Designing a minibinder against a YdhG-like protein

The target is a YdhG-like domain-containing protein from unclassified Acidobacteriota.

Target sequence: MTKPPAELLEFLHRYDPAIQSLALGLRKVVHEEMAPCHEYIFEMRSKVVLVYGATERVIRDGICIIGVFAKHVNLAFQHGTDLEDRSGVLKGTGKAMRHLSLKKLSELDRPEIRAYLRQARKRAGLRRLRRPTADAVVTRVKVKSPARRTRGGPPTFYRLS

Starting binder sequence: SRQEREFERILDVYDRGEEHEPDPEEDERSLRAAQRLYRELDAQGGANVGLALLVAALIVLFKMRRDERKEREKEKKEKKKTGKGKKK

Here is the predicted structure of the unmutated complex.
């Protein structure tokens, strides 16, 4: 896994250090389970949301979402009702979306998190790379103020071949 | 544009709910407004993909806030009903 984009670190700076570490740690877990995929990092007046999708159309082909809040980080699944949830860990009242909330970095070791991510990846039809590389996630950064900056880079997959 | 101003207005409602206790009815009206705005942008065939993505992210934020509120209400109801939340 490569270093997080500088923009993401900038967006997270306003949060407590524990939340910064948790968000980045959860991002690492998602990258490990979901690569190859597309990632959009949104910043809207200090709100930070990361959306993951099977294609660059991350809304239509959305798989999961990281939402960063002042005292917790949510991992949400747009089709969370399709996930096996034997322990009843997933929360939500909507027709499809479910989520779980994390408050501490140590919660990332819960096996349910990776199990949910693997199920969501399989539901989306994504194949996991046998040897995932740092370049397997195509990241785009979208800020509410479009004149500021976007992280627009070509996918780095061609470097691997 | 009108769509960008509508997005900003809806985001203003979300932000006020972060600073103060959200009004659930205002949140629901804003969620519906965001969903309508997303449908408008989607019907434009990708002319403003950037704004559509931001609106979708905002929709997700409102839904999570609603779910967290409902979970808190459920926990209070179960604690009151059972009287066992602090024993065993």
């Amino acid at each position: 896994m490569t270093k997080p984009p500088a923009e993401l670190l900038e967006f997270l700076h306003r949060y407590d250090p524990a939340i910064q570490s948790l968000a980045l740690g959860l991002r690492k877990v998602v990258h490990e389970e979901m690569a190859p995929c597309h990632e959009y990092i949104f910043e809207m007046r200090s709100k930070v949301v990361l959306v993951y999708g099977a294609t660059e159309r991350v809304i239509r082909d959305g798989i999961c979402i990281i939402g960063v809040f002042a005292k917790h980080v949510n991992l949400a699944f747009q089709h969370g009702t399709d996930l096996e949830d034997r322990s009843g860990v997933l929360k939500g009242t909507g027709k499809a979306m479910r989520h779980l909330s994390l408050k501490k970095l140590s919660e990332l070791d819960r096996p349910e998190i990776r199990a949910y991510l693997r199920q969501a990846r399989k539901r989306a039809g994504l194949r996991r790379l046998r040897r995932p590389t740092a370049d397997a996630v195509v990241t785009r950064v979208k800020v509410k103020s479009p004149a500021r900056r976007t992280r627009g880079g070509p996918p780095t997959f061609y470097r691997l071949s | 544009s009108r769509q960008e101003r509508e997005f900003e207005r809806i985001l203003d409602v979300y932000d006020r709910g972060e600073e103060h206790e959200p009004d659930p009815e205002e949140d629901e009206r804003s969620l519906r407004a965001a969903q309508r705005l997303y449908r408008e942008l989607d019907a434009q065939g990708g002319a403003n993909v950037g704004l559509a993505l931001l609106v979708a992210a905002l929709i997700v934020l409102f839904k999570m806030r609603r779910d967290e509120r409902k979970e808190r209400e459920k926990e209070k109801k179960e604690k009151k009903k059972t009287g066992k939340g602090k024993k065993k």

All complexes described here are computer models, and every binding outcome is predicted from them rather than measured.

Variant 1. Substituting K to V at position 63, in the binder's third helix, sharply decreases predicted affinity. The lysine lies against target M97, whereas the valine variant cannot be placed on the target with confidence. Lysine's long hydrocarbon stem may suit the methionine, and valine is both shorter and less comfortable in a helix, but without a reliable model the cause is uncertain. The starting sequence remains the working design.

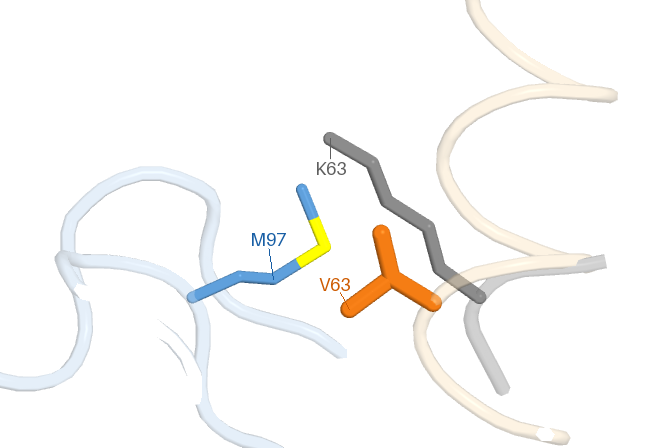
Close-up of K to V at binder position 63, with the old side chain in gray, the new one in orange and target M97 in blue. Throughout, dashed lines are the polar contacts of just the one model drawn; the text follows the consensus of the predictions, so the two can differ.

Variant 2. E to R at position 18, in the first helix, is strongly disfavored by the calculation. The glutamate only grazes target K47, yet with arginine no dependable binding arrangement emerges. Placing a positive charge near that lysine could turn attraction into repulsion, which needs no close contact. The binder keeps E18.

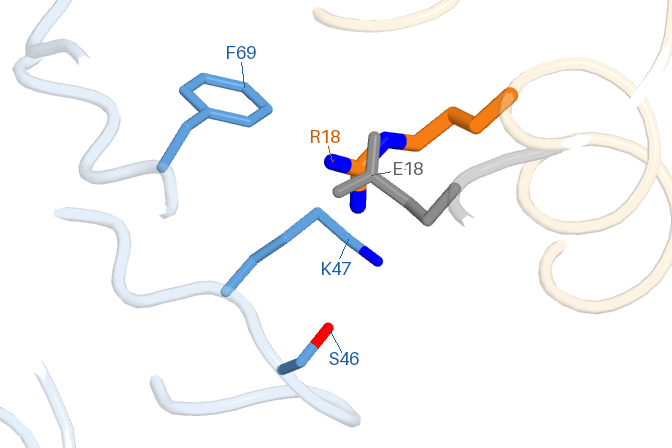
E to R at binder position 18, with target S46, K47 and F69.

Variant 3. With L to A at position 53, in the third helix, the design is predicted to bind better. Leucine touches target Y40, F42 and I59; alanine keeps the aromatic partners, and the binder shifts on the target. Binder V49, L54 and L58 gain contacts with target Y40, Y158 and M44, respectively, while the losses include a salt bridge from binder D15 to target K47. The smaller side chain may let the helix settle more comfortably against the target's strands. A53 enters the working design.

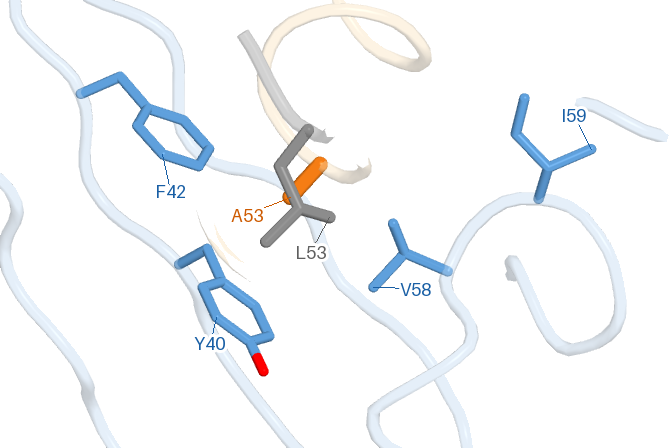
L to A at binder position 53, with target Y40, F42, V58 and I59.

Variant 4. V to F at position 60, further along the third helix, increases predicted affinity. In the working design, valine reaches only target I65. The phenylalanine ring spreads across target V49, I65, G67, F69, A76 and M97, a largely nonpolar patch formed mostly by strands. Covering it plausibly helps in this setting, although contacts also change elsewhere: binder V49 meets target E56, while binder Y14 leaves target K47 and binder L54 leaves target M44. F60 is carried forward.

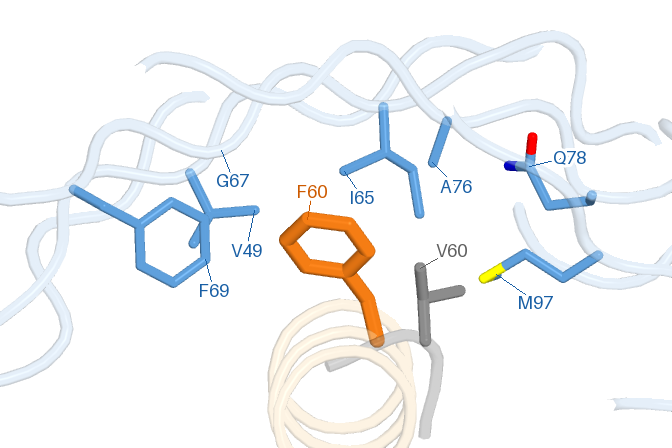
V to F at binder position 60, with target V49, I65, G67, F69, A76, Q78 and M97.

Variant 5. A to R at position 47, in the loop before the third helix, leaves predicted affinity about the same. Neither side chain makes a lasting contact with the target, so the added length and charge appear to find no partner. The working design retains A47.

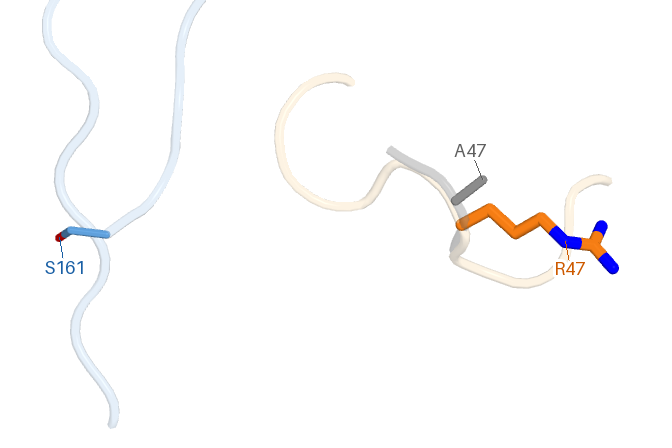
A to R at binder position 47, with target S161.

Variant 6. The substitution D to V at position 42, in the second helix, comes out behind in the prediction. Aspartate forms a salt bridge with target R57, whereas valine merely brushes target R60. Binder F60 also loses touch with target V49. A nonpolar side chain probably suits these positively charged arginines less well than an acid does, and D42 stays.

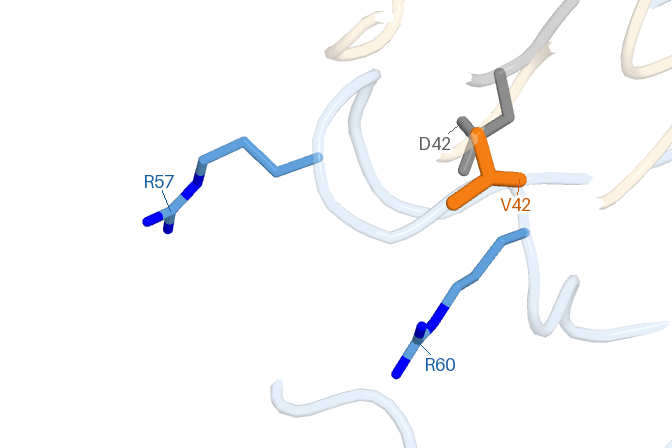
D to V at binder position 42, with target R57 and R60.

Variant 7. A to M at position 47 is computed to be roughly neutral. Like alanine and arginine at this loop site, methionine has no persistent contact with the target. A larger hydrophobic side chain presumably offers little when it has no surface to cover, and the substitution is set aside.

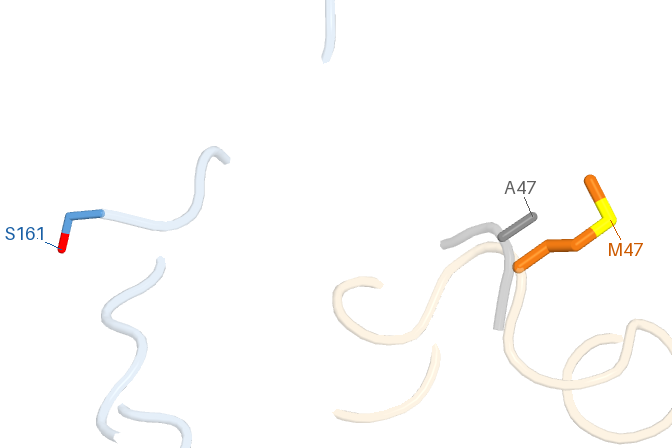
A to M at binder position 47, with target S161.

Variant 8. L to Y at position 11, in the first helix, comes out about level with the working design in the prediction. Leucine rests against target R45, while tyrosine instead meets target M44, P154 and P155. Binder V49 also reaches target R57. The new contacts seem to be worth about as much as the old, so touching more residues need not be an advantage. L11 is retained.

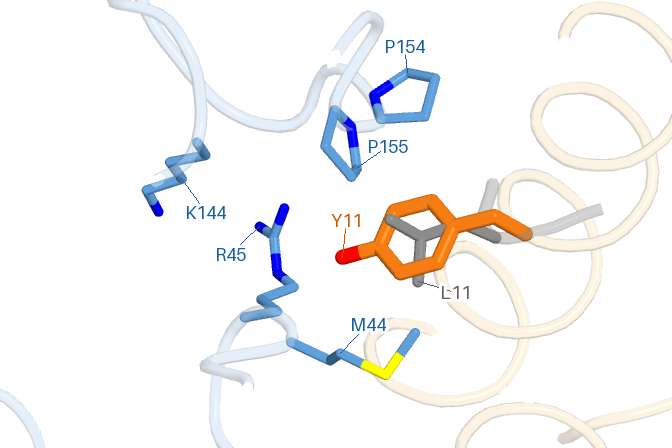
L to Y at binder position 11, with target M44, R45, K144, P154 and P155.

Variant 9. With F to I at position 60, the design is predicted to bind far worse. Isoleucine touches target I65 and Q78 but gives up the rest of the patch beneath the ring. Nearby, binder A57 loses target V49 and binder L61 loses target F69. New first-helix contacts, including a hydrogen bond from binder D15 to target S46, apparently do not compensate. The penalty may reflect this wider loosening of the third helix more than side-chain size alone. The working design keeps F60.

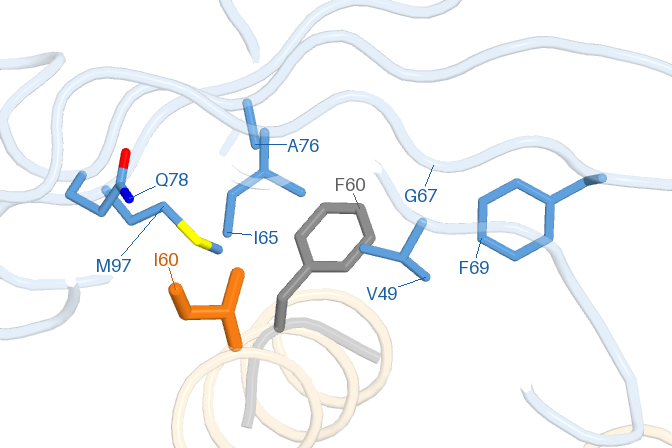
F to I at binder position 60, with target V49, I65, G67, F69, A76, Q78 and M97.

Variant 10. A to P at position 57, within the third helix, is computed to be highly unfavorable. Both residues sit against target F42, M44 and V49, so the immediate partners do not explain the result. Proline lacks the backbone amide hydrogen that helices rely on, and it may distort this one. Contacts do rearrange elsewhere: binder D42 loses its salt bridge to target R57, while binder D15 leaves target R45 and pairs with target K47. A57 stays.

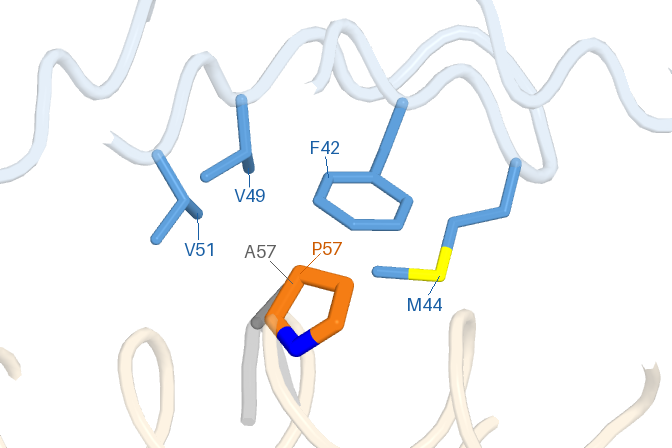
A to P at binder position 57, with target F42, M44, V49 and V51.

Variant 11. Y to E at position 38, in the second helix, is favored by the calculation. Tyrosine and glutamate both lean on target I59, so that contact gives no clear reason. An acid may complement the nearby target R57 and R60, although it forms no modeled salt bridge with either. A salt bridge does appear elsewhere, between binder E19 and target R45, and could contribute. E38 joins A53 and F60 in the working design.

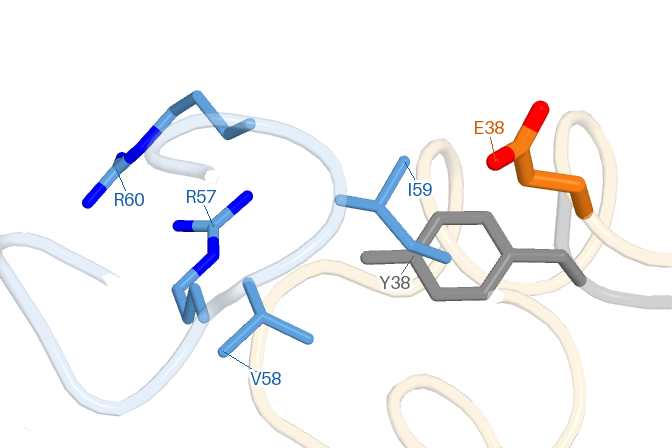
Y to E at binder position 38, with target R57, V58, I59 and R60.

Variant 12. After K to Q at position 70, in the third helix, predicted affinity hardly moves. Lysine lies alongside T93 in a target loop, and glutamine makes a hydrogen bond to it, while binder L54 loses contact with target F157. That loss may offset the new bond, or the bond may simply replace one made with water. The substitution is not adopted.

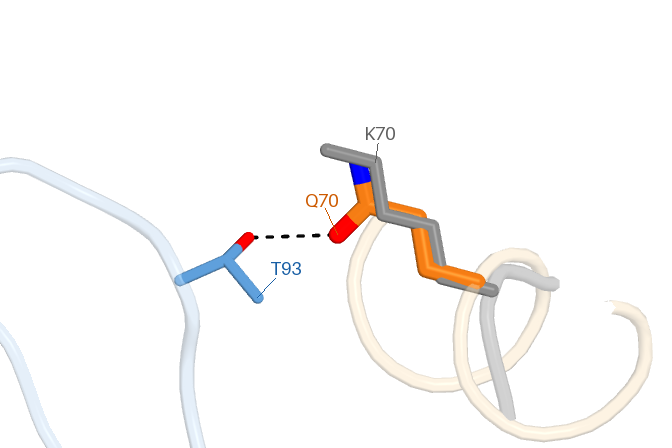
K to Q at binder position 70, with target T93.

Variant 13. K to T at position 70 is neither favored nor disfavored by the calculation. Threonine preserves the contact with target T93 despite being shorter and uncharged. Together with the glutamine result, this suggests that the site accepts various polar side chains and does not depend on a positive charge. K70 remains.

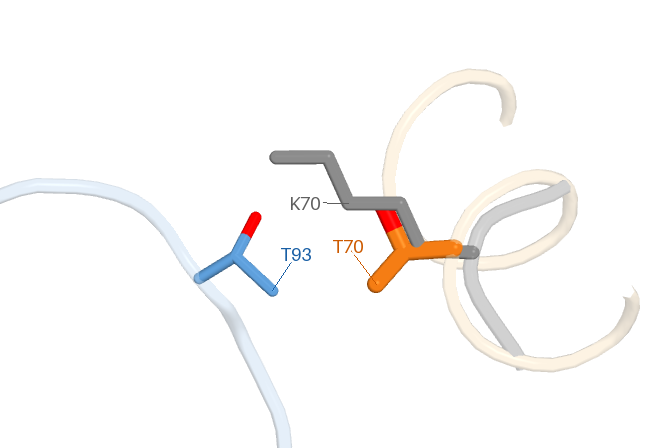
K to T at binder position 70, with target T93.

Variant 14. F to V at position 60, which restores the starting residue, is predicted to bind about as well as the working design. Valine again touches only target I65, and binder L54 and A57 lose target F157 and F42, respectively. Meanwhile, target R45 trades its salt bridge with binder E19 for bridges with binder E8 and D12, and also meets binder L11. These gains may make up for the missing ring. The binder now carries E38, unlike in variants 4 and 9, so the value of phenylalanine may depend on the surrounding sequence. F60 is kept.

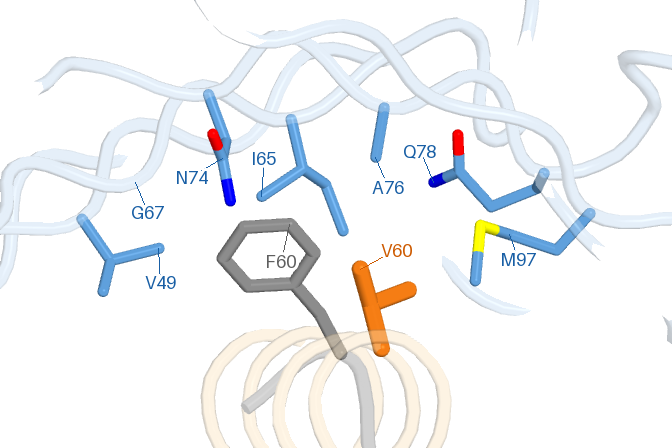
F to V at binder position 60, with target V49, I65, G67, N74, A76, Q78 and M97.

Variant 15. F to K at position 60 falls far behind in the prediction. The binder moves, and the lysine sits away from the ring's patch, touching target F42, V143 and K144 and forming a hydrogen bond to the backbone of target E43. Binder L54, A57 and L61 lose target F157, V49 and F69, respectively. The cost of burying a charge on a nonpolar surface is a likely cause of the displacement. The working design is unchanged.

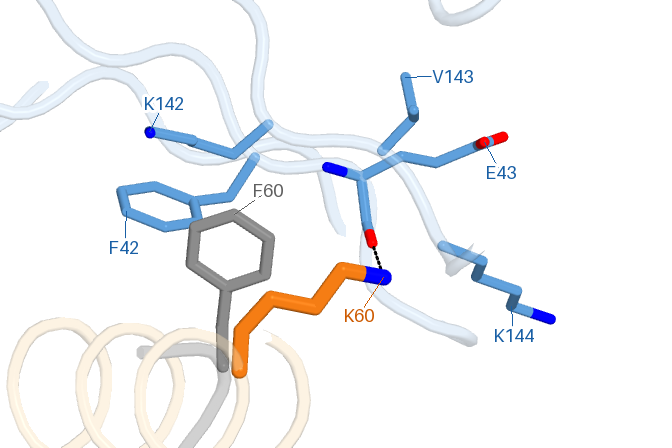
F to K at binder position 60, with the old binder overlaid on the new pose and target F42, E43, K142, V143 and K144 drawn.

Variant 16. L to V at position 54, in the third helix, makes little difference to predicted affinity. Both side chains contact target F42, and valine exchanges target F157 for target M44. Swapping one hydrophobic partner for another appears to be an even trade, so L54 stays.

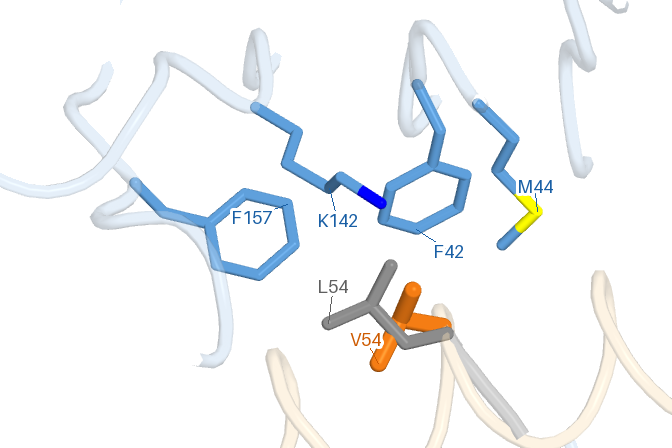
L to V at binder position 54, with target F42, M44, K142 and F157.

The best design overall is variant 11, which combines Y to E at position 38, L to A at position 53 and V to F at position 60. It is predicted to bind far better than the starting design, and its interface is modeled with confidence.

Final binder sequence: SRQEREFERILDVYDRGEEHEPDPEEDERSLRAAQRLERELDAQGGANVGLAALVAALIFLFKMRRDERKEREKEKKEKKKTGKGKKK

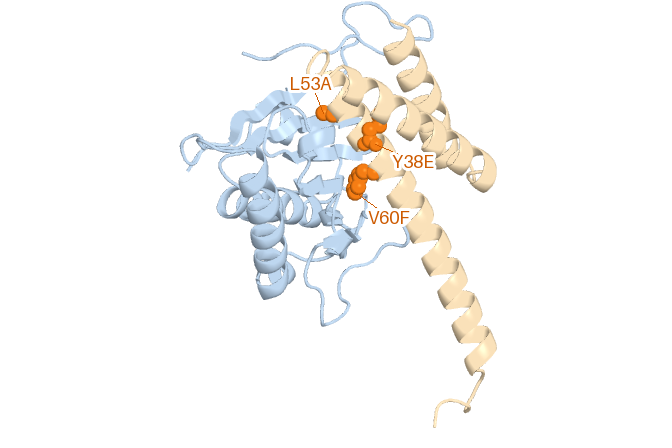
The whole final complex, with the target in pale blue, the binder in pale orange and the side chains that differ from the start as orange spheres.

Against this target, the predictions favor an unbroken third helix that presents a nonpolar face to the strands around target Y40, F42, M44, V49, I65 and F69. Binder A53, L54, A57, L58, F60, L61 and M64 form the core of that face. Position 53 does better with a small alanine than with leucine, while position 54 accepts leucine or valine. At position 60, phenylalanine gives the broadest coverage, though valine matches it in the prediction once E38 is present.

Around this core, the predictions favor acidic side chains near the target's basic residues. Binder E18 and E19 pair with target K47 and R45 in the final model, and binder E38 and D42 rest on target I59, between R57 and R60 in the sequence. Further along the third helix, binder K63 lies against target M97 and binder D67 forms a hydrogen bond to target T93. Binder positions 11, 47 and 70 tolerate the substitutions tried without predicted benefit. The calculations argue against arginine at position 18, valine at 42 or 63, proline at 57, and isoleucine or lysine at 60.